# Editing a minibinder against a PadR-like regulator

The target was a transcriptional regulator of the PadR-like family from Bacillota, or possibly one domain of it.

Target sequence: MKSPQLLKGVIEGAILKIISQKSTYGYEIYQILMQYGFKDFSEGSLYPLLVRLETKQYIRSEKKESPLGPDRKYYYLTSFGEEQLESFTGSWQNLVSSMDALWGGIDDECL

Starting minibinder, 63 residues: EPYYYSEDFTLEELSRGAEDMVAGYANDAKKDPELAEGFRRFARRYFPPEIARRAIRRFERLL

Predicted structure:
């Protein structure tokens, strides 16, 4: 499996997680993704992906006033988005446990 | 390597996404000419030409 295919399934969950912690805007979401090491994720992909998540009704947006420029879009989870994040979180934790066991070497003697 | 290419999105997603990106950059780009030029160069490279041209035009109006 190529790295991009693996990460596509994860990046939506990561974005939902970031939005769940506080209302935020696209450039801030991008900076947080870079801080956590998603360095191959393009900023140009973020904005179409946010539109996609909004179309799926996982998130909603609200424009807020900016005295020095255009209003910024702030994003919030919907209740449906909260359910999707919770489902993703469980699936991710299960996957991580399985992969850690496999990569760390399952001790056949413990089974 | 990029997670997504522009071809992974619909034209509507790209168009609306480009508009949102313009809004996100404009406030910071007013104070940073290098950021403004970086935005123009990136938009031309990433988005389909008509979308890129429209986004850059709106970006210039907001500066």
């Amino acid at each position: 499996m190529k790295s991009p295919q693996l990460l596509k399934g994860v990046i939506e969950g990561a974005i939902l997680k970031i939005i769940s912690q506080k209302s935020t805007y696209g450039y801030e979401i991008y900076q947080i993704l870079m801080q956590y090491g998603f360095k191959d994720f393009s900023e140009g992909s973020l904005y179409p992906l946010l539109v996609r998540l909004e179309t799926k009704q996982y998130i909603r947006s609200e424009k807020k006033e900016s005295p020095l420029g255009p209003d910024r879009k702030y994003y919030y989870l919907t209740s449906f988005g909260e359910e999707q994040l919770e489902s993703f979180t469980g699936s991710w934790q299960n996957l991580v446990s399985s992969m850690d066991a496999l990569w760390g070497g399952i001790d056949d003697e413990c089974l | 390597e990029p997670y997504y290419y522009s071809e992974d999105f619909t034209l509507e997603e790209l168009s609306r996404g480009a508009e949102d990106m313009v809004a996100g950059y404009a406030n910071d780009a007013k104070k940073d000419p290098e950021l403004a030029e970086g935005f123009r160069r990136f938009a031309r490279r990433y988005f389909p030409p008509e979308i890129a041209r429209r986004a850059i035009r709106r970006f210039e109006r907001l500066l």

The site combined nonpolar target side chains such as Phe41, Pro48 and Leu49, the rings of Tyr27 and Tyr47, and the basic residues Lys8, Arg52, Arg72 and Lys73. The binder met it with an N-terminal loop and three helices.

All structures and binding outcomes here were computed, not measured. Each design was made from the best so far, the incumbent, and compared with it.

## Glu13Tyr

The complex bearing Glu13Tyr was predicted to be far looser than the starting one. In binder helix 1, Glu13 had lain against target Val51 and formed a salt bridge with Arg52. The variant could not be placed reliably, so the lost charge pairing is only an inferred cause.

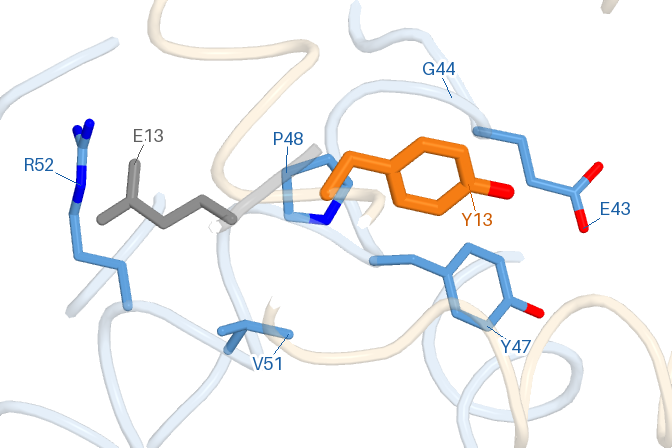
Glu13Tyr is laid onto the earlier pose, with the old side chain gray, the new one orange, and target residues including Val51 and Arg52 blue. Each close-up shows one of several predicted models, with close polar atoms joined by dashes; some don't hold up in repeat predictions, and the text doesn't count them.

## Asp28Glu + Gly38Arg

What this pair did to predicted binding was improve it, making it the incumbent. In helix 1, Glu28 kept aspartate's salt bridge to target Arg72 and, being one carbon longer, also reached Tyr27. Position 38 in helix 2 made no lasting contact before or after. The extra reach may have helped, but neither edit was tested alone.

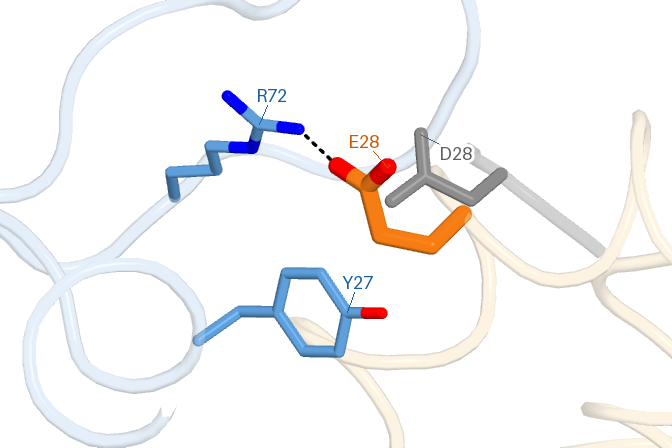
Asp28Glu is shown with target Tyr27 and Arg72.

## Leu35Phe

Under Leu35Phe, modelled affinity hardly moved, and the incumbent stayed. Both side chains rested on target Tyr27 from helix 2, so an aromatic ring apparently offered little over leucine.

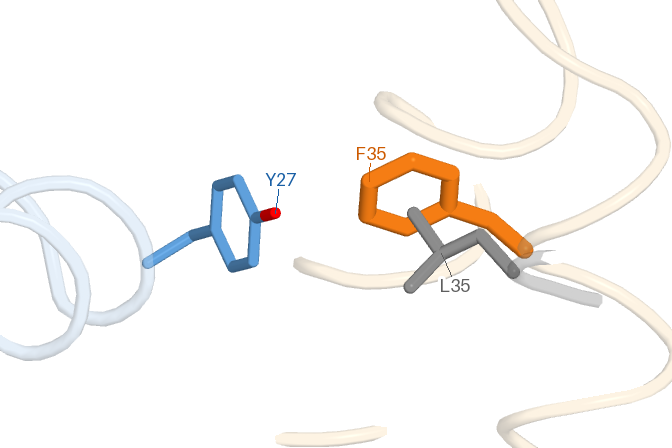
Leu35Phe is shown beside target Tyr27.

## Tyr5Leu

The bottom line on Tyr5Leu was essentially unaffected predicted binding, and the edit was dropped. Neither residue at this loop position touched the target consistently, which probably explains the tolerance.

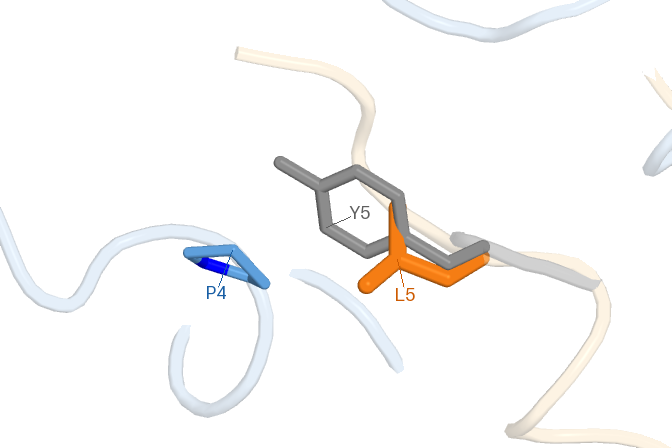
Tyr5Leu appears with target Pro4.

## Tyr4Met + Leu14Gln

The modelled complex was about as tight as the incumbent's, and neither edit was kept. In the binder loop, Tyr4 had hydrogen-bonded to the backbone of target Lys8 and nestled among Ile11, Phe41, Ser45 and Leu49. Methionine reached only Pro4 and Lys8. In helix 1, Gln14 merely grazed target Pro48, where leucine had packed. Binder Tyr5 moved onto target Lys8 and Ile11, perhaps compensating.

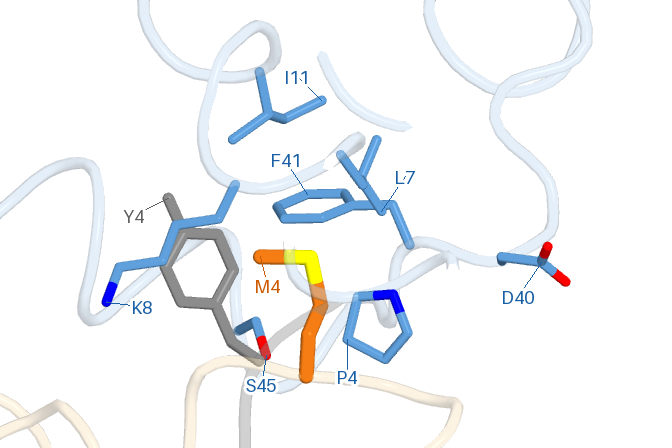
Tyr4Met is shown amid target residues including Pro4, Lys8 and Ile11.

## Tyr3His + Gly17Ile

These edits sharply reduced predicted binding. Binder Tyr3 had covered a largely nonpolar target patch including Leu7, Ile11 and Phe41, while Gly17 in helix 1 sat close to target Tyr47, Pro48 and Val51. No trustworthy arrangement emerged for the variant. Histidine may have been too polar, isoleucine too bulky, or both.

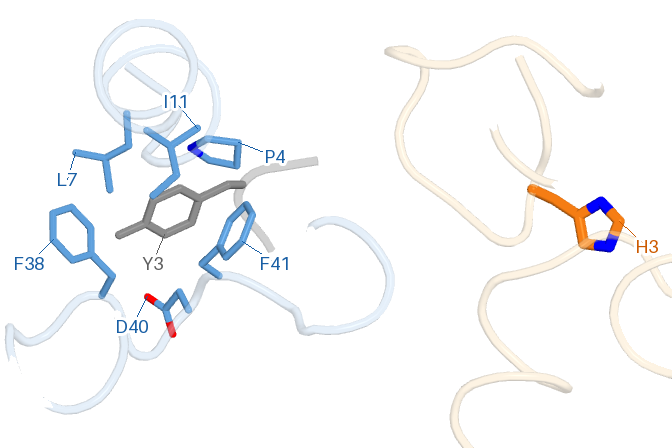
Tyr3His is laid onto the earlier pose near target Leu7, Ile11, Phe38 and Phe41.

## Tyr4Glu + Glu28Asp

Under this pair, computed affinity moved downward. Binder Glu4 gave up tyrosine's contacts and touched only target Pro4, while Asp28 kept the bridge to target Arg72 but lost Tyr27. A carboxylate is poorly suited to a greasy surface, though either edit could have caused the decline.

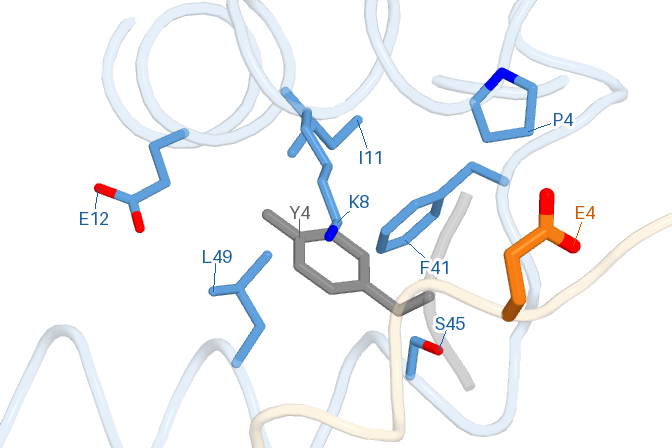
Tyr4Glu appears with target residues including Pro4, Ile11 and Phe41.

## Tyr4Trp + Asp20Ser

The verdict here was much poorer predicted binding. Binder Trp4 left tyrosine's seat and only brushed target Ser42. In helix 1, Ser20 traded aspartate's salt bridge with target Lys73 for contact with Tyr47. An oversized ring and a missing charge were both plausible causes.

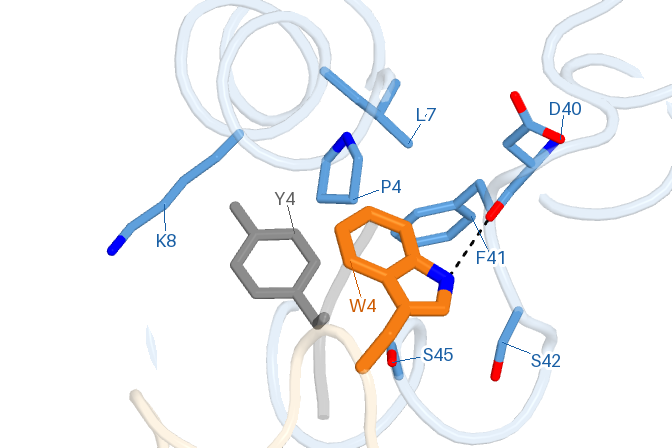
Tyr4Trp is shown near target Lys8, Phe41, Ser42 and Ser45.

## Met21Leu + Glu28Tyr

The complex with these helix 1 edits was predicted to be looser than the incumbent's. Leu21 retained methionine's contacts with target Glu43 and Tyr47 but lost Gly44. Binder Tyr28 still leaned on target Tyr27, but the salt bridge to Arg72 was gone, which may have contributed.

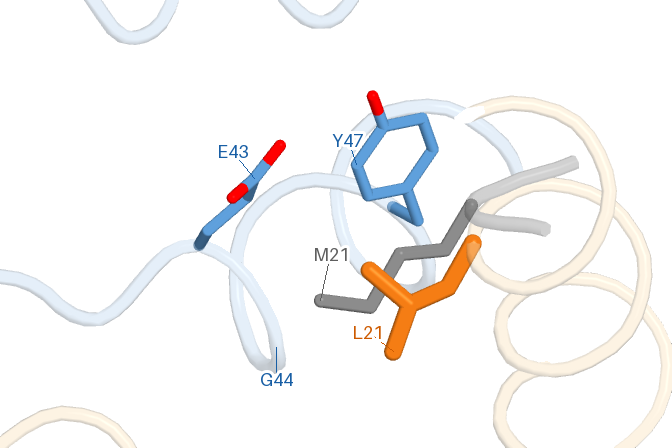
Met21Leu appears with target Glu43, Gly44 and Tyr47.

## Phe9Met

What Phe9Met did to modelled binding was reduce it. From the binder loop, phenylalanine had spanned target Ser45, Pro48, Leu49 and Arg52, whereas methionine held only Pro48 and Leu49. A broad, rigid ring seemed to cover this surface better than a flexible chain.

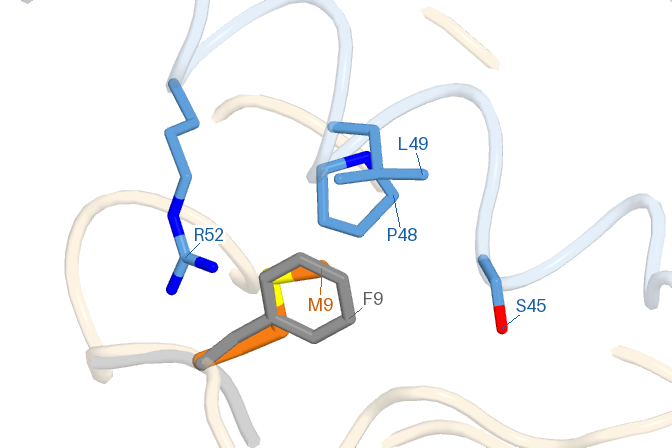
Phe9Met is shown against target Ser45, Pro48, Leu49 and Arg52.

## Phe42Ile

Under Phe42Ile, predicted affinity moved upward, and this design became the incumbent. Phenylalanine in helix 2 had touched target Ser42 and Gly44, and isoleucine met Glu43 instead. Binder Phe47 also settled onto target Gly44 and Pro48, suggesting that the smaller, branched residue let its neighbours fit differently.

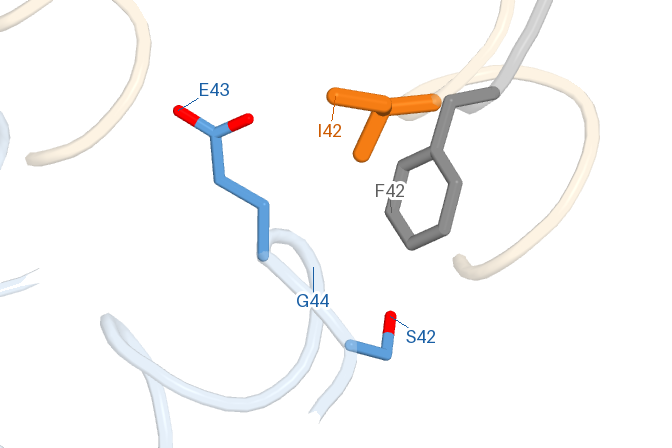
Phe42Ile appears beside target Ser42, Glu43 and Gly44.

## Tyr4Phe + Gly17Ala

The bottom line was far poorer computed binding. Lacking the hydroxyl, binder Phe4 kept most of tyrosine's packing but lost target Leu49 and the hydrogen bond to the Lys8 backbone. Binder Ala17 pressed on target Tyr47 and Pro48, which glycine had only skimmed. Because the Met4 design had tolerated losing that hydrogen bond, crowding at position 17 was a reasonable but unproven explanation.

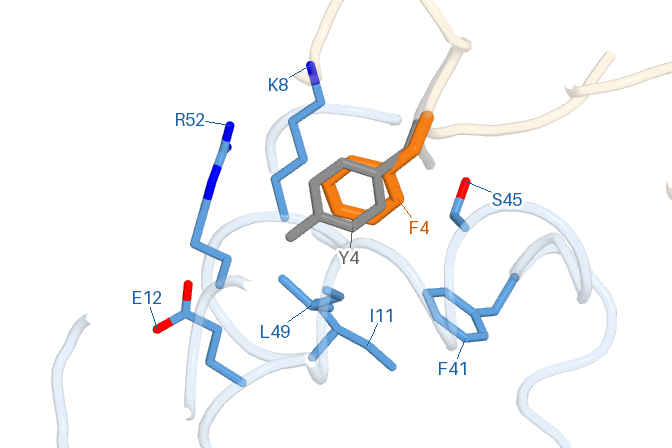
Tyr4Phe is shown among target residues including Lys8, Phe41 and Leu49.

## Met21Leu + Glu28Trp

This complex was expected to be looser than the incumbent's. Binder Leu21 touched target Tyr47 as methionine had. Trp28 lay against target Pro70 and Arg72, giving up glutamate's salt bridge and Tyr27 contact, and distant binder Tyr4 lost much of its packing. Added bulk apparently did not replace the charge, although Leu21 again clouded the comparison.

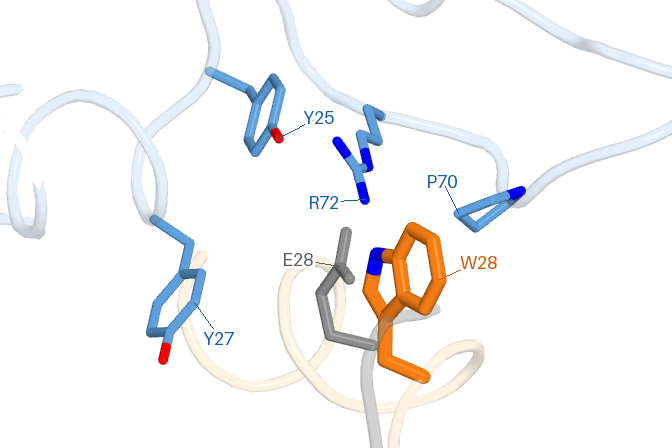
Glu28Trp appears with target Tyr25, Tyr27, Pro70 and Arg72.

## Gly24Asp + Leu35Asp

These edits greatly improved predicted binding, and both entered the incumbent. Gly24 in helix 1 had scarcely reached target Tyr27 and Tyr47. Aspartate packed against both, hydrogen-bonded to Tyr47 and the backbone of Gly26 and Tyr27, and formed a salt bridge with Arg72. A short carboxylate suits such a cluster of hydrogen-bond donors beside a positive charge. Binder Asp35 kept leucine's contact with target Tyr27 and added a hydrogen bond. This design alone could not separate their contributions.

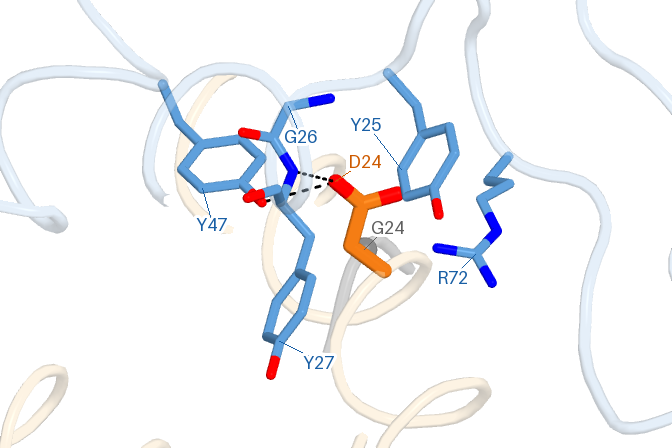
Gly24Asp is shown with target Tyr25, Gly26, Tyr27, Tyr47 and Arg72.

## Leu14Lys

Under Leu14Lys, computed affinity stayed about level, and leucine was retained. Lysine only skirted target Pro48, where leucine had rested. As with glutamine earlier, weakening this contact seemed to cost little.

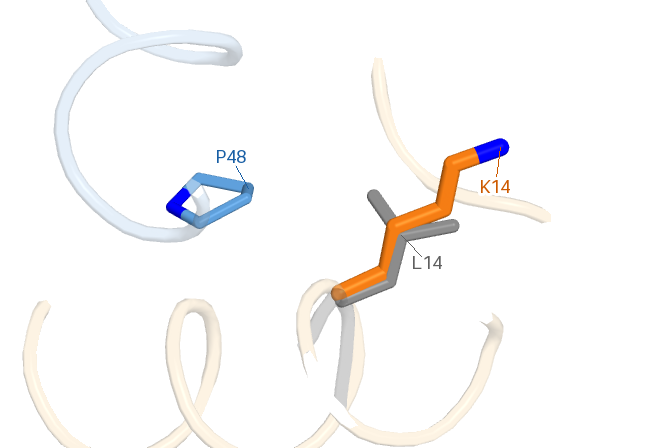
Leu14Lys appears beside target Pro48.

## Asp35Met

The verdict on Asp35Met was practically unchanged predicted binding, so aspartate stayed. Methionine lay on target Tyr27 without the hydrogen bond. That bond therefore looked dispensable, pointing to binder Asp24 as the main source of the earlier gain.

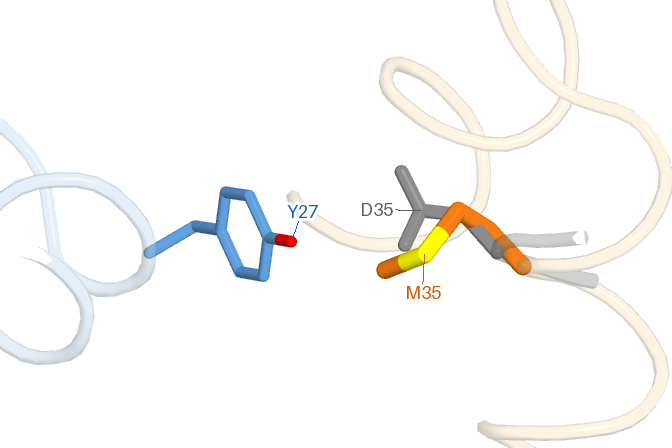
Asp35Met is shown next to target Tyr27.

## Glu13Asn + Asp20Ala

The modelled complex bearing this pair was looser than the incumbent's. Binder Asn13 kept target Val51 but lost the salt bridge to Arg52, while Ala20 exchanged the bridge to target Lys73 for contact with Tyr47. Removing two acids that faced basic residues probably hurt, in unknown shares.

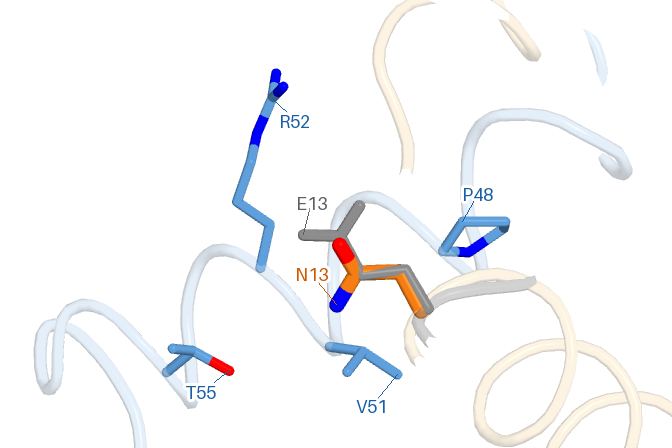
Glu13Asn appears with target Pro48, Val51, Arg52 and Thr55.

## Pro2Trp + Glu13Phe

What these edits did to expected binding was reduce it. Binder Pro2 had hardly met the target. Tryptophan spread over target Pro4, Leu7, Asp40 and Phe41, but binder Tyr3 lost its hold on Leu7, Ile11 and Asp40. Phe13 kept contact with target Val51 and Arg52 and added Thr55, without the salt bridge. The new packing apparently failed to repay these losses.

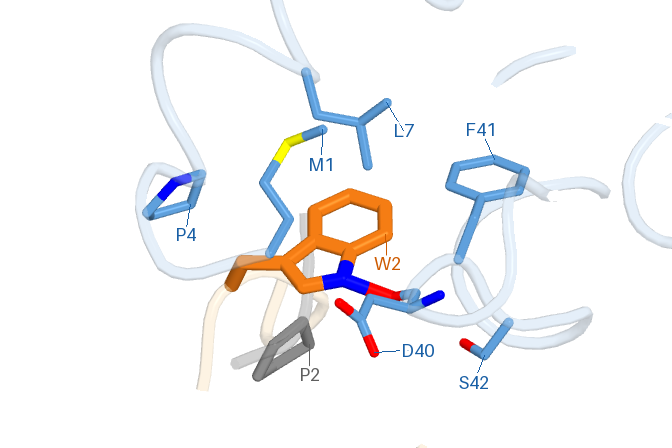
Pro2Trp is shown near target Pro4, Leu7, Asp40 and Phe41.

## The final design

The best design carried Gly24Asp + Asp28Glu + Leu35Asp + Gly38Arg + Phe42Ile and was predicted to bind far better than the start.

Final sequence: EPYYYSEDFTLEELSRGAEDMVADYANEAKKDPEDAERFRRIARRYFPPEIARRAIRRFERLL

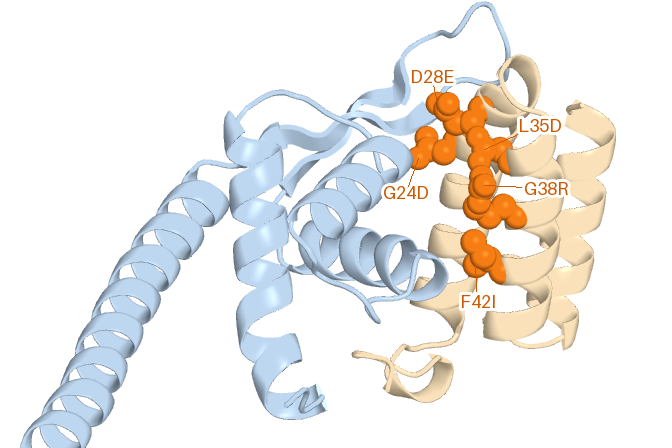
The whole final complex shows the target in pale blue and the binder in pale orange, with side chains that differ from the start as orange spheres.

## What this target wants from a binder

The predictions favored acidic binder residues facing the target's basic ones: Glu13 at Arg52, Asp20 at Lys73, and Asp24 and Glu28 at Arg72. Asp24 looked especially valuable, probably because it also bonded to the target backbone. Of these positions, only 13 was edited alone.

In the binder loop, they favored aromatic rings over the target's nonpolar surface, with Phe9 best supported and Tyr3 and Tyr4 also carrying much of the packing, although one design tolerated Met4. At binder position 42, isoleucine outranked phenylalanine. Positions 5, 14 and 35 accepted the substitutions tried, and Arg38 had no evident interface role.

The predictions disfavored designs that replaced the salt-bridging acids with neutral residues, even large aromatic ones, or put glutamate or tryptophan at binder position 4. Both designs that enlarged binder Gly17 fared far worse, each alongside another edit, so glycine remained the safer choice there.